Biochemist: The target is a DUF393 domain-containing protein from Actinomycetes: MRGTLLFDGRCGFCTRSRDLLARVDRHHRVETVPYQHPGTPDRYGLTEQQLARAVWWIDEAGTPRASAAEAANYALSAALGTTLPLRFYRLPGIRWLQEALYRWVSNNRQRLPGTTPWCEREPGTCG

The starting design is an 84-residue minibinder: HVSLQDIKELREIAIKILKAILEIPNDVDNGKGLSPKKIEKLKSLLREHIKKLDEIDSKADSQTVKEIAQASMIHARFAIKLLD

Modelled complex:
């Protein structure tokens, strides 16, 4: 499984999470792109509000497949080469819990430990 | 042989982890970053969670239970690395 994870490149926590995902992605199955990259909303038919609210998983065909906790599980499954995270997510109790935790984390992400935001580190990739 | 006691212990660890996570914004709002002491407590709880999940994985007869435990350990290991 391969794809693209769109993340908030102006968020330190989000960038730290992306860096960790890239480290575990030994076979380079996941491309990570800040949603601030020029033309990204139009390219995928997503609004800046949708992209600011949650990460998005774009499949190999360029189709937005999932957001939020589901997208995180797509990315983790692709990076590790196993569908276990995604199959676990799809259990009804687990789905609700992970999406609730994702919303809570997203609402508090400016308070969470982070690193230099991607758009400061790689300014040429952001608009 | 996954027992009811195994499930109760796993649930108790999970509740402690959730409580620790939910306290993070309070620490930041009080003018402090997340304290090293609280980070280490959360990492310790996550390691305890992984230890219990590994025990359940080794004892389980059901492949479904084994896969649930393995997936949960994947998420917990990722969480520990996020706290480093």
């Amino acid at each position: 499984m391969r794809g693209t994870l769109l993340f908030d490149g102006r968020c330190g926590f989000c960038t730290r999470s992306r860096d960790l995902l890239a480290r575990v992605d030994r076979h380079h199955r996941v491309e990570t792109v800040p949603y601030q990259h020029p033309g990204t909303p139009d390219r995928y038919g997503l609004t800046e509000q949708q992209l600011a609210r949650a990460v998005w998983w774009i499949d190999e065909a360029g189709t937005p497949r999932a957001s939020a906790a589901e997208a995180a599980n797509y990315a983790l499954s692709a990076a590790l080469g196993t569908t276990l995270p995604l199959r676990f997510y799809r259990l009804p109790g687990i789905r609700w819990l992970q999406e609730a935790l994702y919303r809570w984390v997203s609402n508090n992400r400016q308070r969470l430990p982070g690193t230099t935001p991607w758009c400061e580190r790689e300014p040429g990739t952001c608009g | 042989h996954v027992s009811l006691q195994d499930i109760k212990e796993l649930r108790e660890i999970a509740i402690k982890i959730l409580k620790a996570i939910l306290e993070i914004p309070n620490d930041v709002d009080n003018g402090k970053g997340l304290s090293p002491k609280k980070i280490e407590k959360l990492k310790s709880l996550l390691r305890e969670h992984i230890k219990k999940l590994d025990e359940i994985d080794s004892k389980a007869d059901s492949q479904t239970v084994k896969e649930i435990a393995q997936a949960s350990m994947i998420h917990a290991r990722f969480a520990i690395k996020l706290l480093d």

What does the site look like?

Structural biologist: It is mostly helical and hydrophobic, edged with arginines. The binder's third helix runs along target L20, L76, L84, P85 and F88, while its first helix meets target W104 and R111. All the structures and binding outcomes here are computed predictions, not measured results.

Biochemist: Call the best design so far the template. Does D29→E with E67→K improve, impair or maintain binding?

Structural biologist: It likely impairs it. Binder D29, in the first helix, and E67, in the third, form salt bridges with target R111 and R87. E29 only grazes R111, and K67 brings positive charge near R87. Either could contribute.

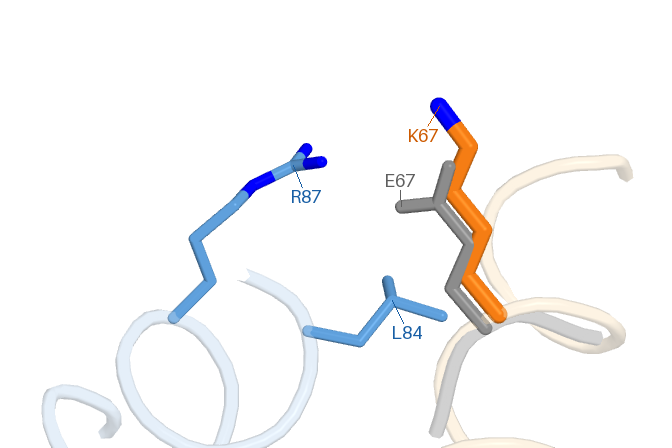
E67→K beside target L84 and R87, with the old side chain gray, the new one orange and target residues blue. Here and below, any dashes link polar atoms that lie close in one sampled model; some don't hold up in repeat predictions, and the text doesn't count them.

Biochemist: Do I21→V, I74→F, F78→M and K81→V make a weaker binder?

Structural biologist: Far weaker, by prediction. In the template, I21 touches target W104, I74 meets target L76, L80 and P85, and F78 and K81 both reach target L20. The variant has no reliable placement, so I can't single out a cause.

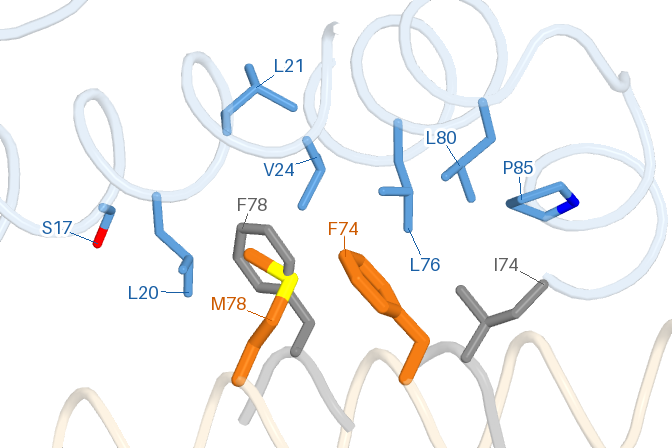
I74→F and F78→M near target L20, L76, L80 and P85.

Biochemist: Would L18→F, I21→S, I74→V and L82→K be worth keeping?

Structural biologist: No, predicted binding falls sharply, and the binder's position becomes uncertain. L18 hardly reaches the target, but I21 and I74 shrink at hydrophobic contacts, and K82 puts a charge where leucine lay against target S17 and L20.

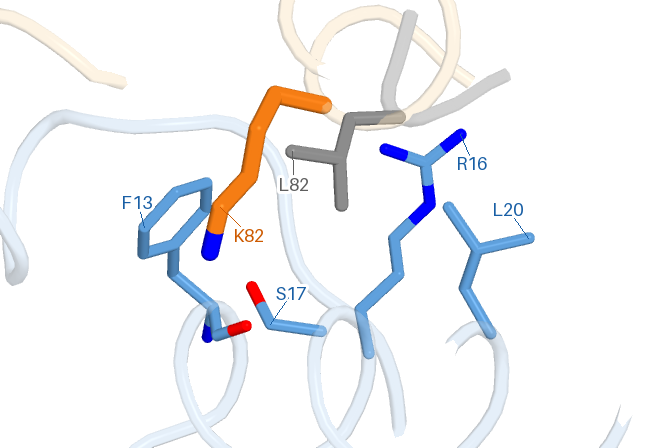
L82→K laid onto the template's pose, with target F13, R16, S17 and L20.

Biochemist: Is the variant with L18→Y, L22→F, F78→A and L83→M a downgrade?

Structural biologist: A large predicted downgrade, with no trustworthy complex. L18 and L83 are peripheral, whereas L22 touches target W104 and F78 covers target L20, L21 and L76. Removing that ring could leave a cavity, but it is one change among four.

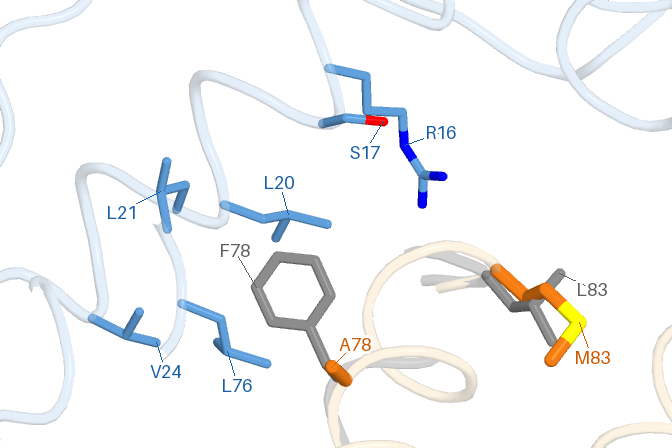
F78→A and L83→M near target R16, L20, L21 and L76.

Biochemist: What do you expect from L18→A with I24→T?

Structural biologist: Likely weaker binding. In the first helix, A18 loses a faint contact with target L101, and position 24 switches from target L112 to W104. Binder L34 gains a backbone hydrogen bond to target R111, but D29 loses its salt bridge and L22 leaves W104.

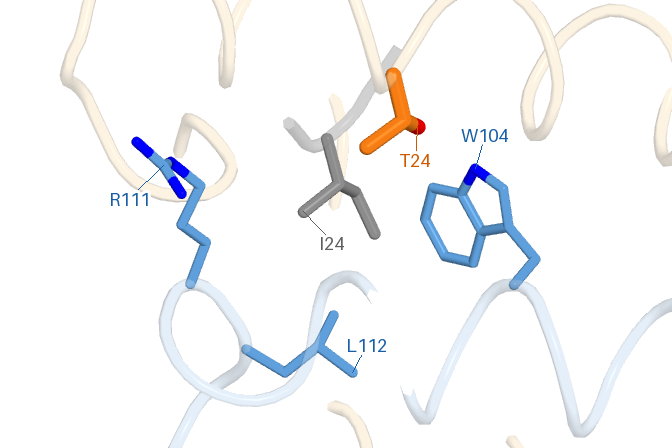
I24→T with target W104, R111 and L112.

Biochemist: Do V28→I, E67→D, A71→S and F78→I weaken it?

Structural biologist: Yes, greatly, in the model. I28 adds target N108, D67 keeps the salt bridge, and S71 hydrogen-bonds to the backbone of target L84. However, I78 loses target L21, and binder L22 leaves target W104. A polar serine and a branched isoleucine may fit this hydrophobic surface poorly.

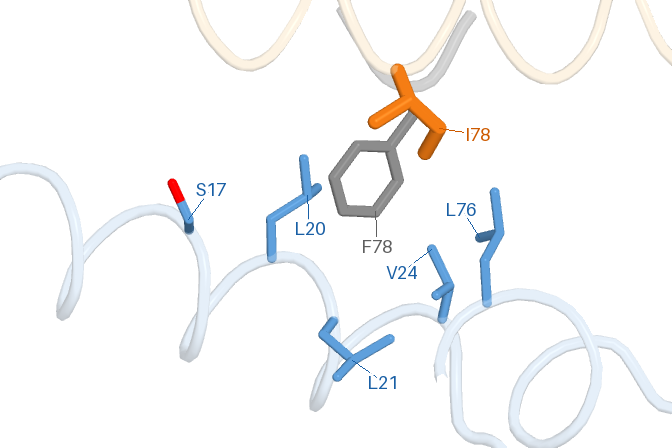
F78→I with target L20, L21, V24 and L76.

Biochemist: Would L82→D alone be worth adopting?

Structural biologist: No, computed binding drops steeply, leaving no dependable pose. L82, late in the third helix, rests against target S17 and L20 and hydrogen-bonds to target R16 through its backbone. Burying a carboxylate there is probably too costly, even near an arginine.

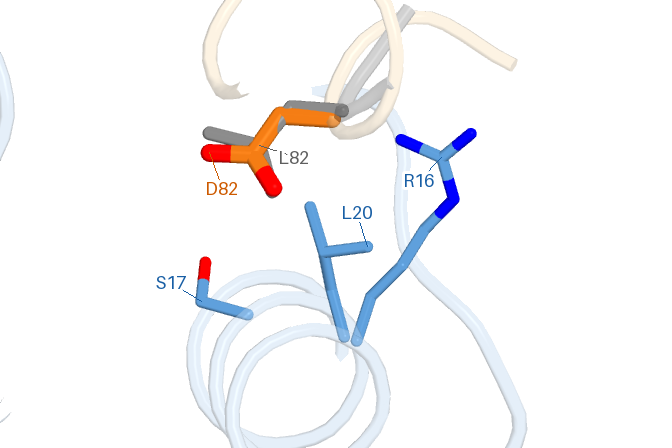
L82→D laid onto the template's pose, with target R16, S17 and L20.

Biochemist: Is E67→K by itself a downgrade?

Structural biologist: Yes, a predicted downgrade. Lysine still touches target L84, but the salt bridge with target R87 gives way to two neighboring positive charges, which presumably repel.

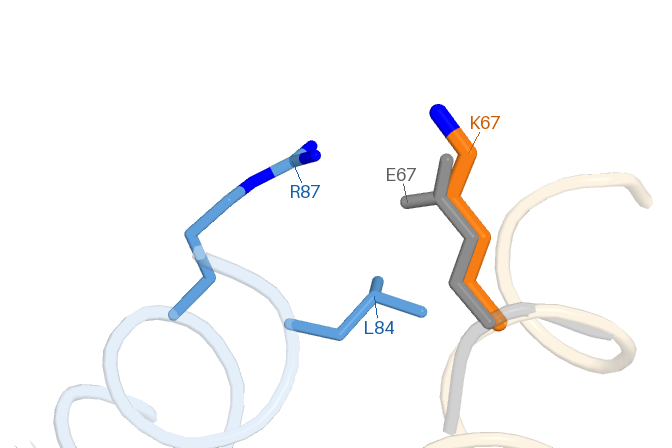
E67→K with target L84 and R87.

Biochemist: What is your estimate for I74→A?

Structural biologist: It likely impairs binding severely, and the binder can't be placed with confidence. Isoleucine fills the space among target L76, L80 and P85. Alanine's methyl group is probably too small to do that.

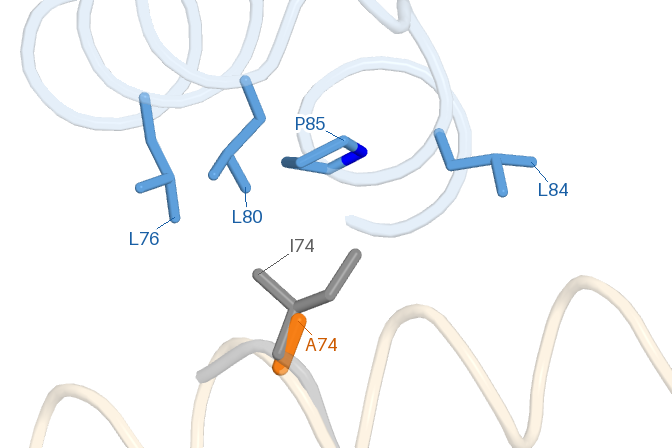
I74→A with target L76, L80, L84 and P85.

Biochemist: Does K38→H make a weaker binder?

Structural biologist: Stronger, in fact, by prediction, so it becomes the template. Neither residue at this second-helix position holds a contact with the target, so the gain has no direct explanation. Elsewhere, binder I24 replaces L22 and P25 against target W104, and L34 gains a backbone hydrogen bond to target R111.

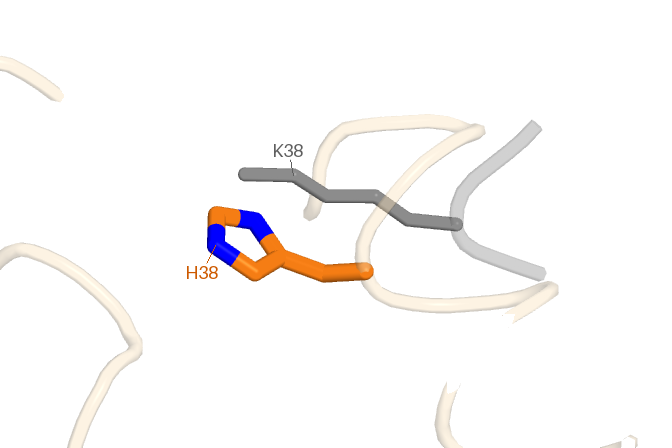
K38→H, with no target residue close enough to draw.

Biochemist: Would you keep G33→K, I74→M, H75→Y and L83→I?

Structural biologist: No, modelled binding declines badly. K33, in a loop, hydrogen-bonds to the backbone of target Q110. Y75 gains target L76 but loses histidine's hydrogen bond to target Q98, and position 83 stays peripheral. M74 retains only target L80, a plausible cost given how I74→A fares.

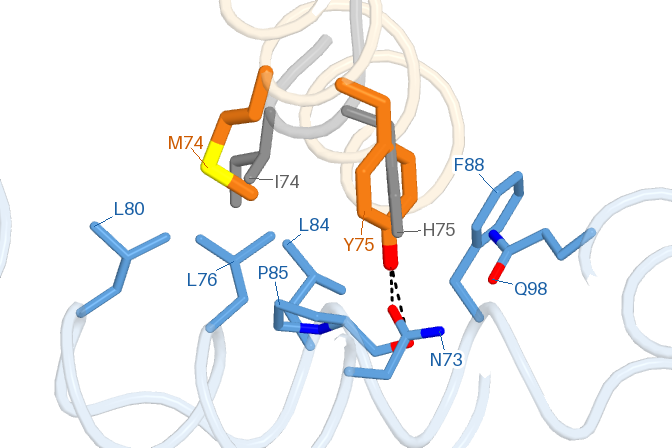
H75→Y and I74→M with target N73, L76, L80, P85 and Q98.

Biochemist: Should P25→A, L34→F, I74→T and F78→V count as a downgrade?

Structural biologist: Yes, a major one in the prediction. A25 reaches target W104, but F34 lacks the backbone bond to target R111. T74 only brushes target L80 and P85, and V78 keeps just L76 of its three target leucines. Thinner hydrophobic packing may be responsible.

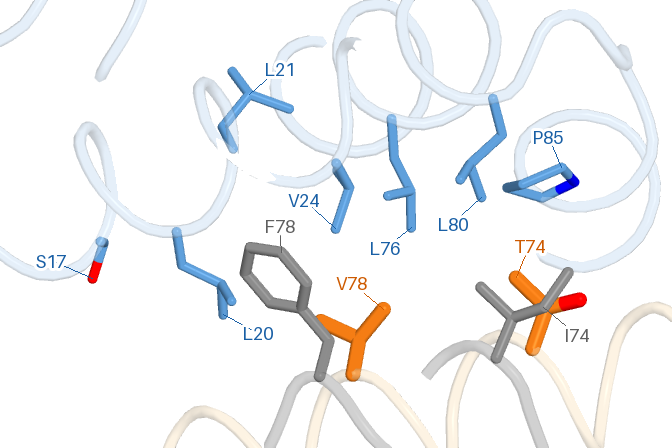
F78→V and I74→T with target L20, L21, L76, L80 and P85.

Biochemist: How would you judge P25→M with H75→Y?

Structural biologist: Likely an improvement, and this is the new template. M25 lies against target W104, where proline only skimmed R111, and binder V28 gains W104 too as I21 and I24 leave it. Y75 keeps the hydrogen bonds to target N73 and Q98, adds one to the P85 backbone and reaches L76. Either mutation could carry the gain.

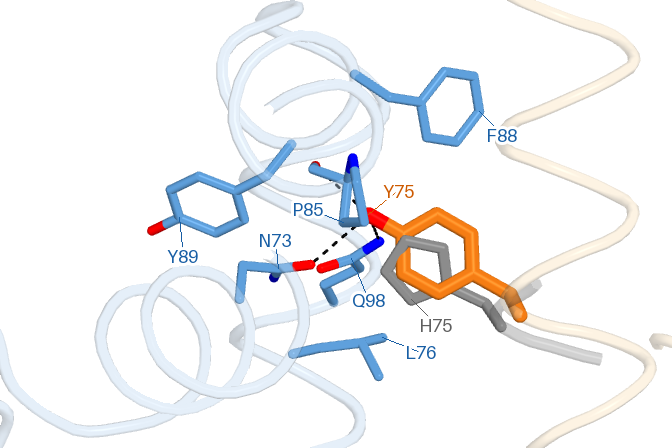
H75→Y with target N73, L76, P85, F88 and Q98.

Biochemist: Do D29→N, L53→A, Y75→H and F78→M weaken binding?

Structural biologist: No, they are predicted to strengthen it, and all four enter the template. N29 keeps aspartate's hydrogen bond to target W104, position 53 lies away from the interface, and the restored H75 still bonds to target N73 and Q98. M78 trades target L21 for V24, while binder S72 gains target F88. Flexible methionine may suit that patch, though its share isn't isolated.

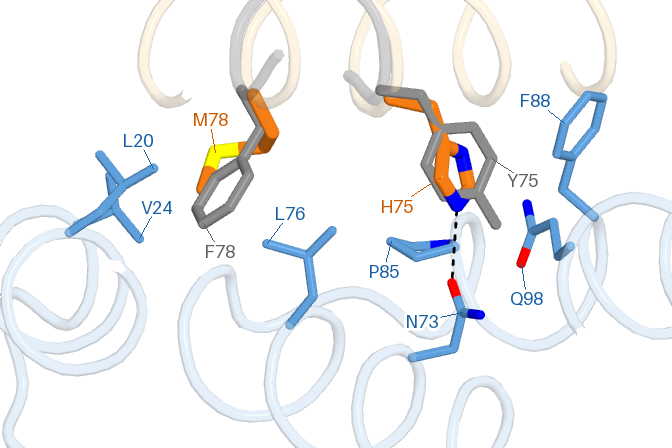
Y75→H and F78→M with target L20, V24, N73, L76 and Q98.

Biochemist: Would V28→F with N29→D be worth keeping?

Structural biologist: Not especially; predicted binding hardly changes, so the template stays. F28 adds target L112 but loses the backbone bond to R111, perhaps an even trade. D29 meets target W104 just as asparagine does.

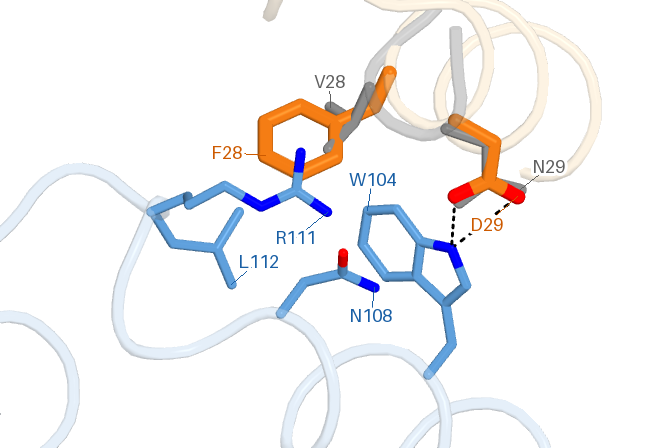
V28→F and N29→D with target W104, N108, R111 and L112.

Biochemist: Is E67→L a downgrade?

Structural biologist: No, a lateral move in the model, and it isn't adopted. Leucine gives up the salt bridge and target L84 to lie against target R87 and F88. The earlier lysine penalty may therefore reflect repulsion more than a missing bridge.

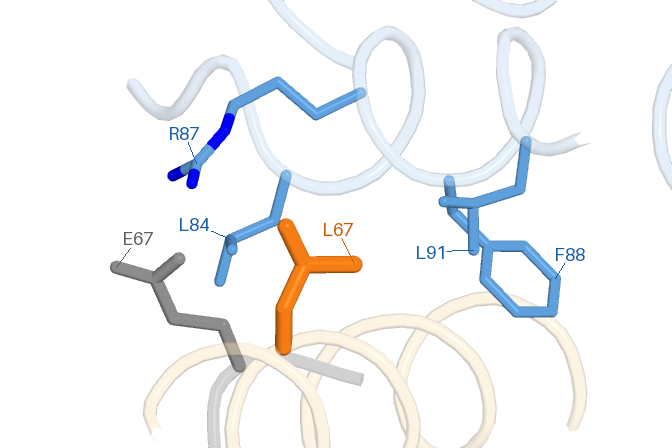
E67→L with target L84, R87, F88 and L91.

Biochemist: Your estimate for E67→S with L82→V?

Structural biologist: They likely maintain binding, leaving the template unchanged. S67 scarcely reaches target L84 and R87, again suggesting that the bridge is dispensable. V82 loses target S17 and L20 but keeps F13 and the backbone bond to R16, so a smaller hydrophobic residue seems tolerable.

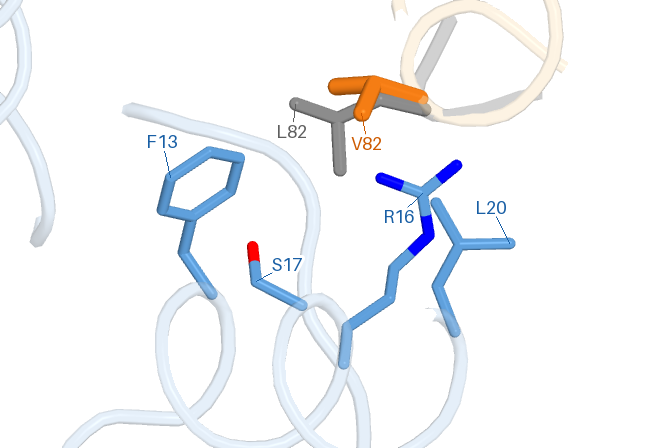
L82→V with target F13, R16, S17 and L20.

Biochemist: Do A71→M and K81→W make a weaker binder?

Structural biologist: Yes, much weaker by prediction. M71 adds target P85, and W81 adds target R23 and a backbone bond to R16. But binder S72 loses target F88, and I74 loses target L84 and P85. The added bulk may push the third helix out of its seat.

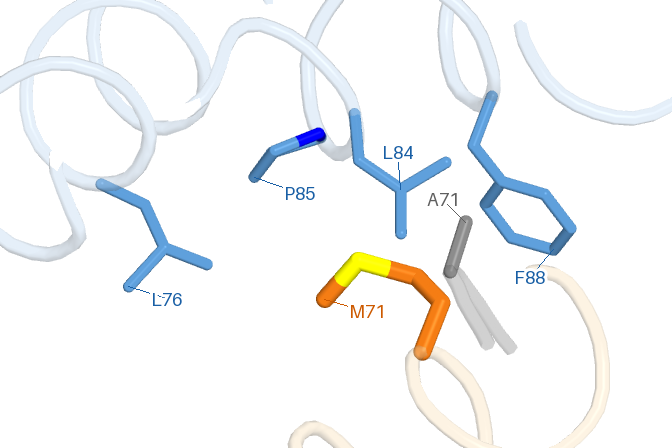
A71→M with target L76, L84, P85 and F88.

Biochemist: Which design is best overall?

Structural biologist: The one carrying P25→M, D29→N, K38→H, L53→A and F78→M. It is predicted to bind far better than the start, with a confidently modelled interface: HVSLQDIKELREIAIKILKAILEIMNDVNNGKGLSPKHIEKLKSLLREHIKKADEIDSKADSQTVKEIAQASMIHARMAIKLLD

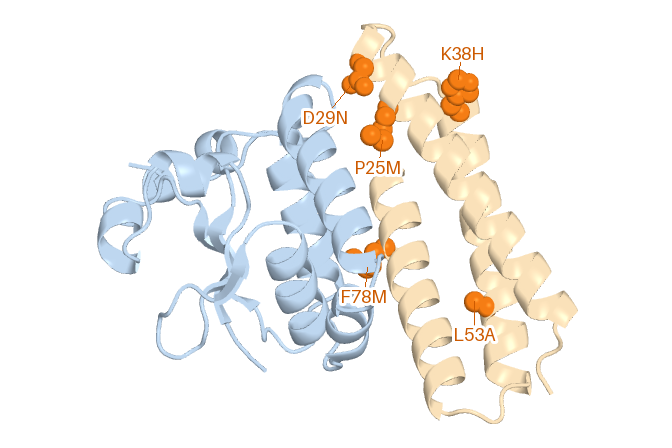
The final complex, with the target pale blue, the binder pale orange and side chains that differ from the start as orange spheres.

Biochemist: What does this target want from a binder?

Structural biologist: The predictions favor a closely fitted hydrophobic third helix: isoleucine at 74 against target L76, L84 and P85, methionine or phenylalanine at 78 over target L20 and L76, and leucine or valine at 82 near target F13. Histidine or tyrosine at 75 supplies hydrogen bonds to target N73 and Q98. In the first helix, M25, V28 and a hydrogen-bonding asparagine or aspartate at 29 gather around target W104.

The clearest things to avoid are alanine at 74, aspartate at 82 and lysine at 67, where acidic or neutral residues seem acceptable. More tentatively, since these mutations only occur in combination, the predictions favor keeping alanine at 71 and avoiding short or branched side chains at 78.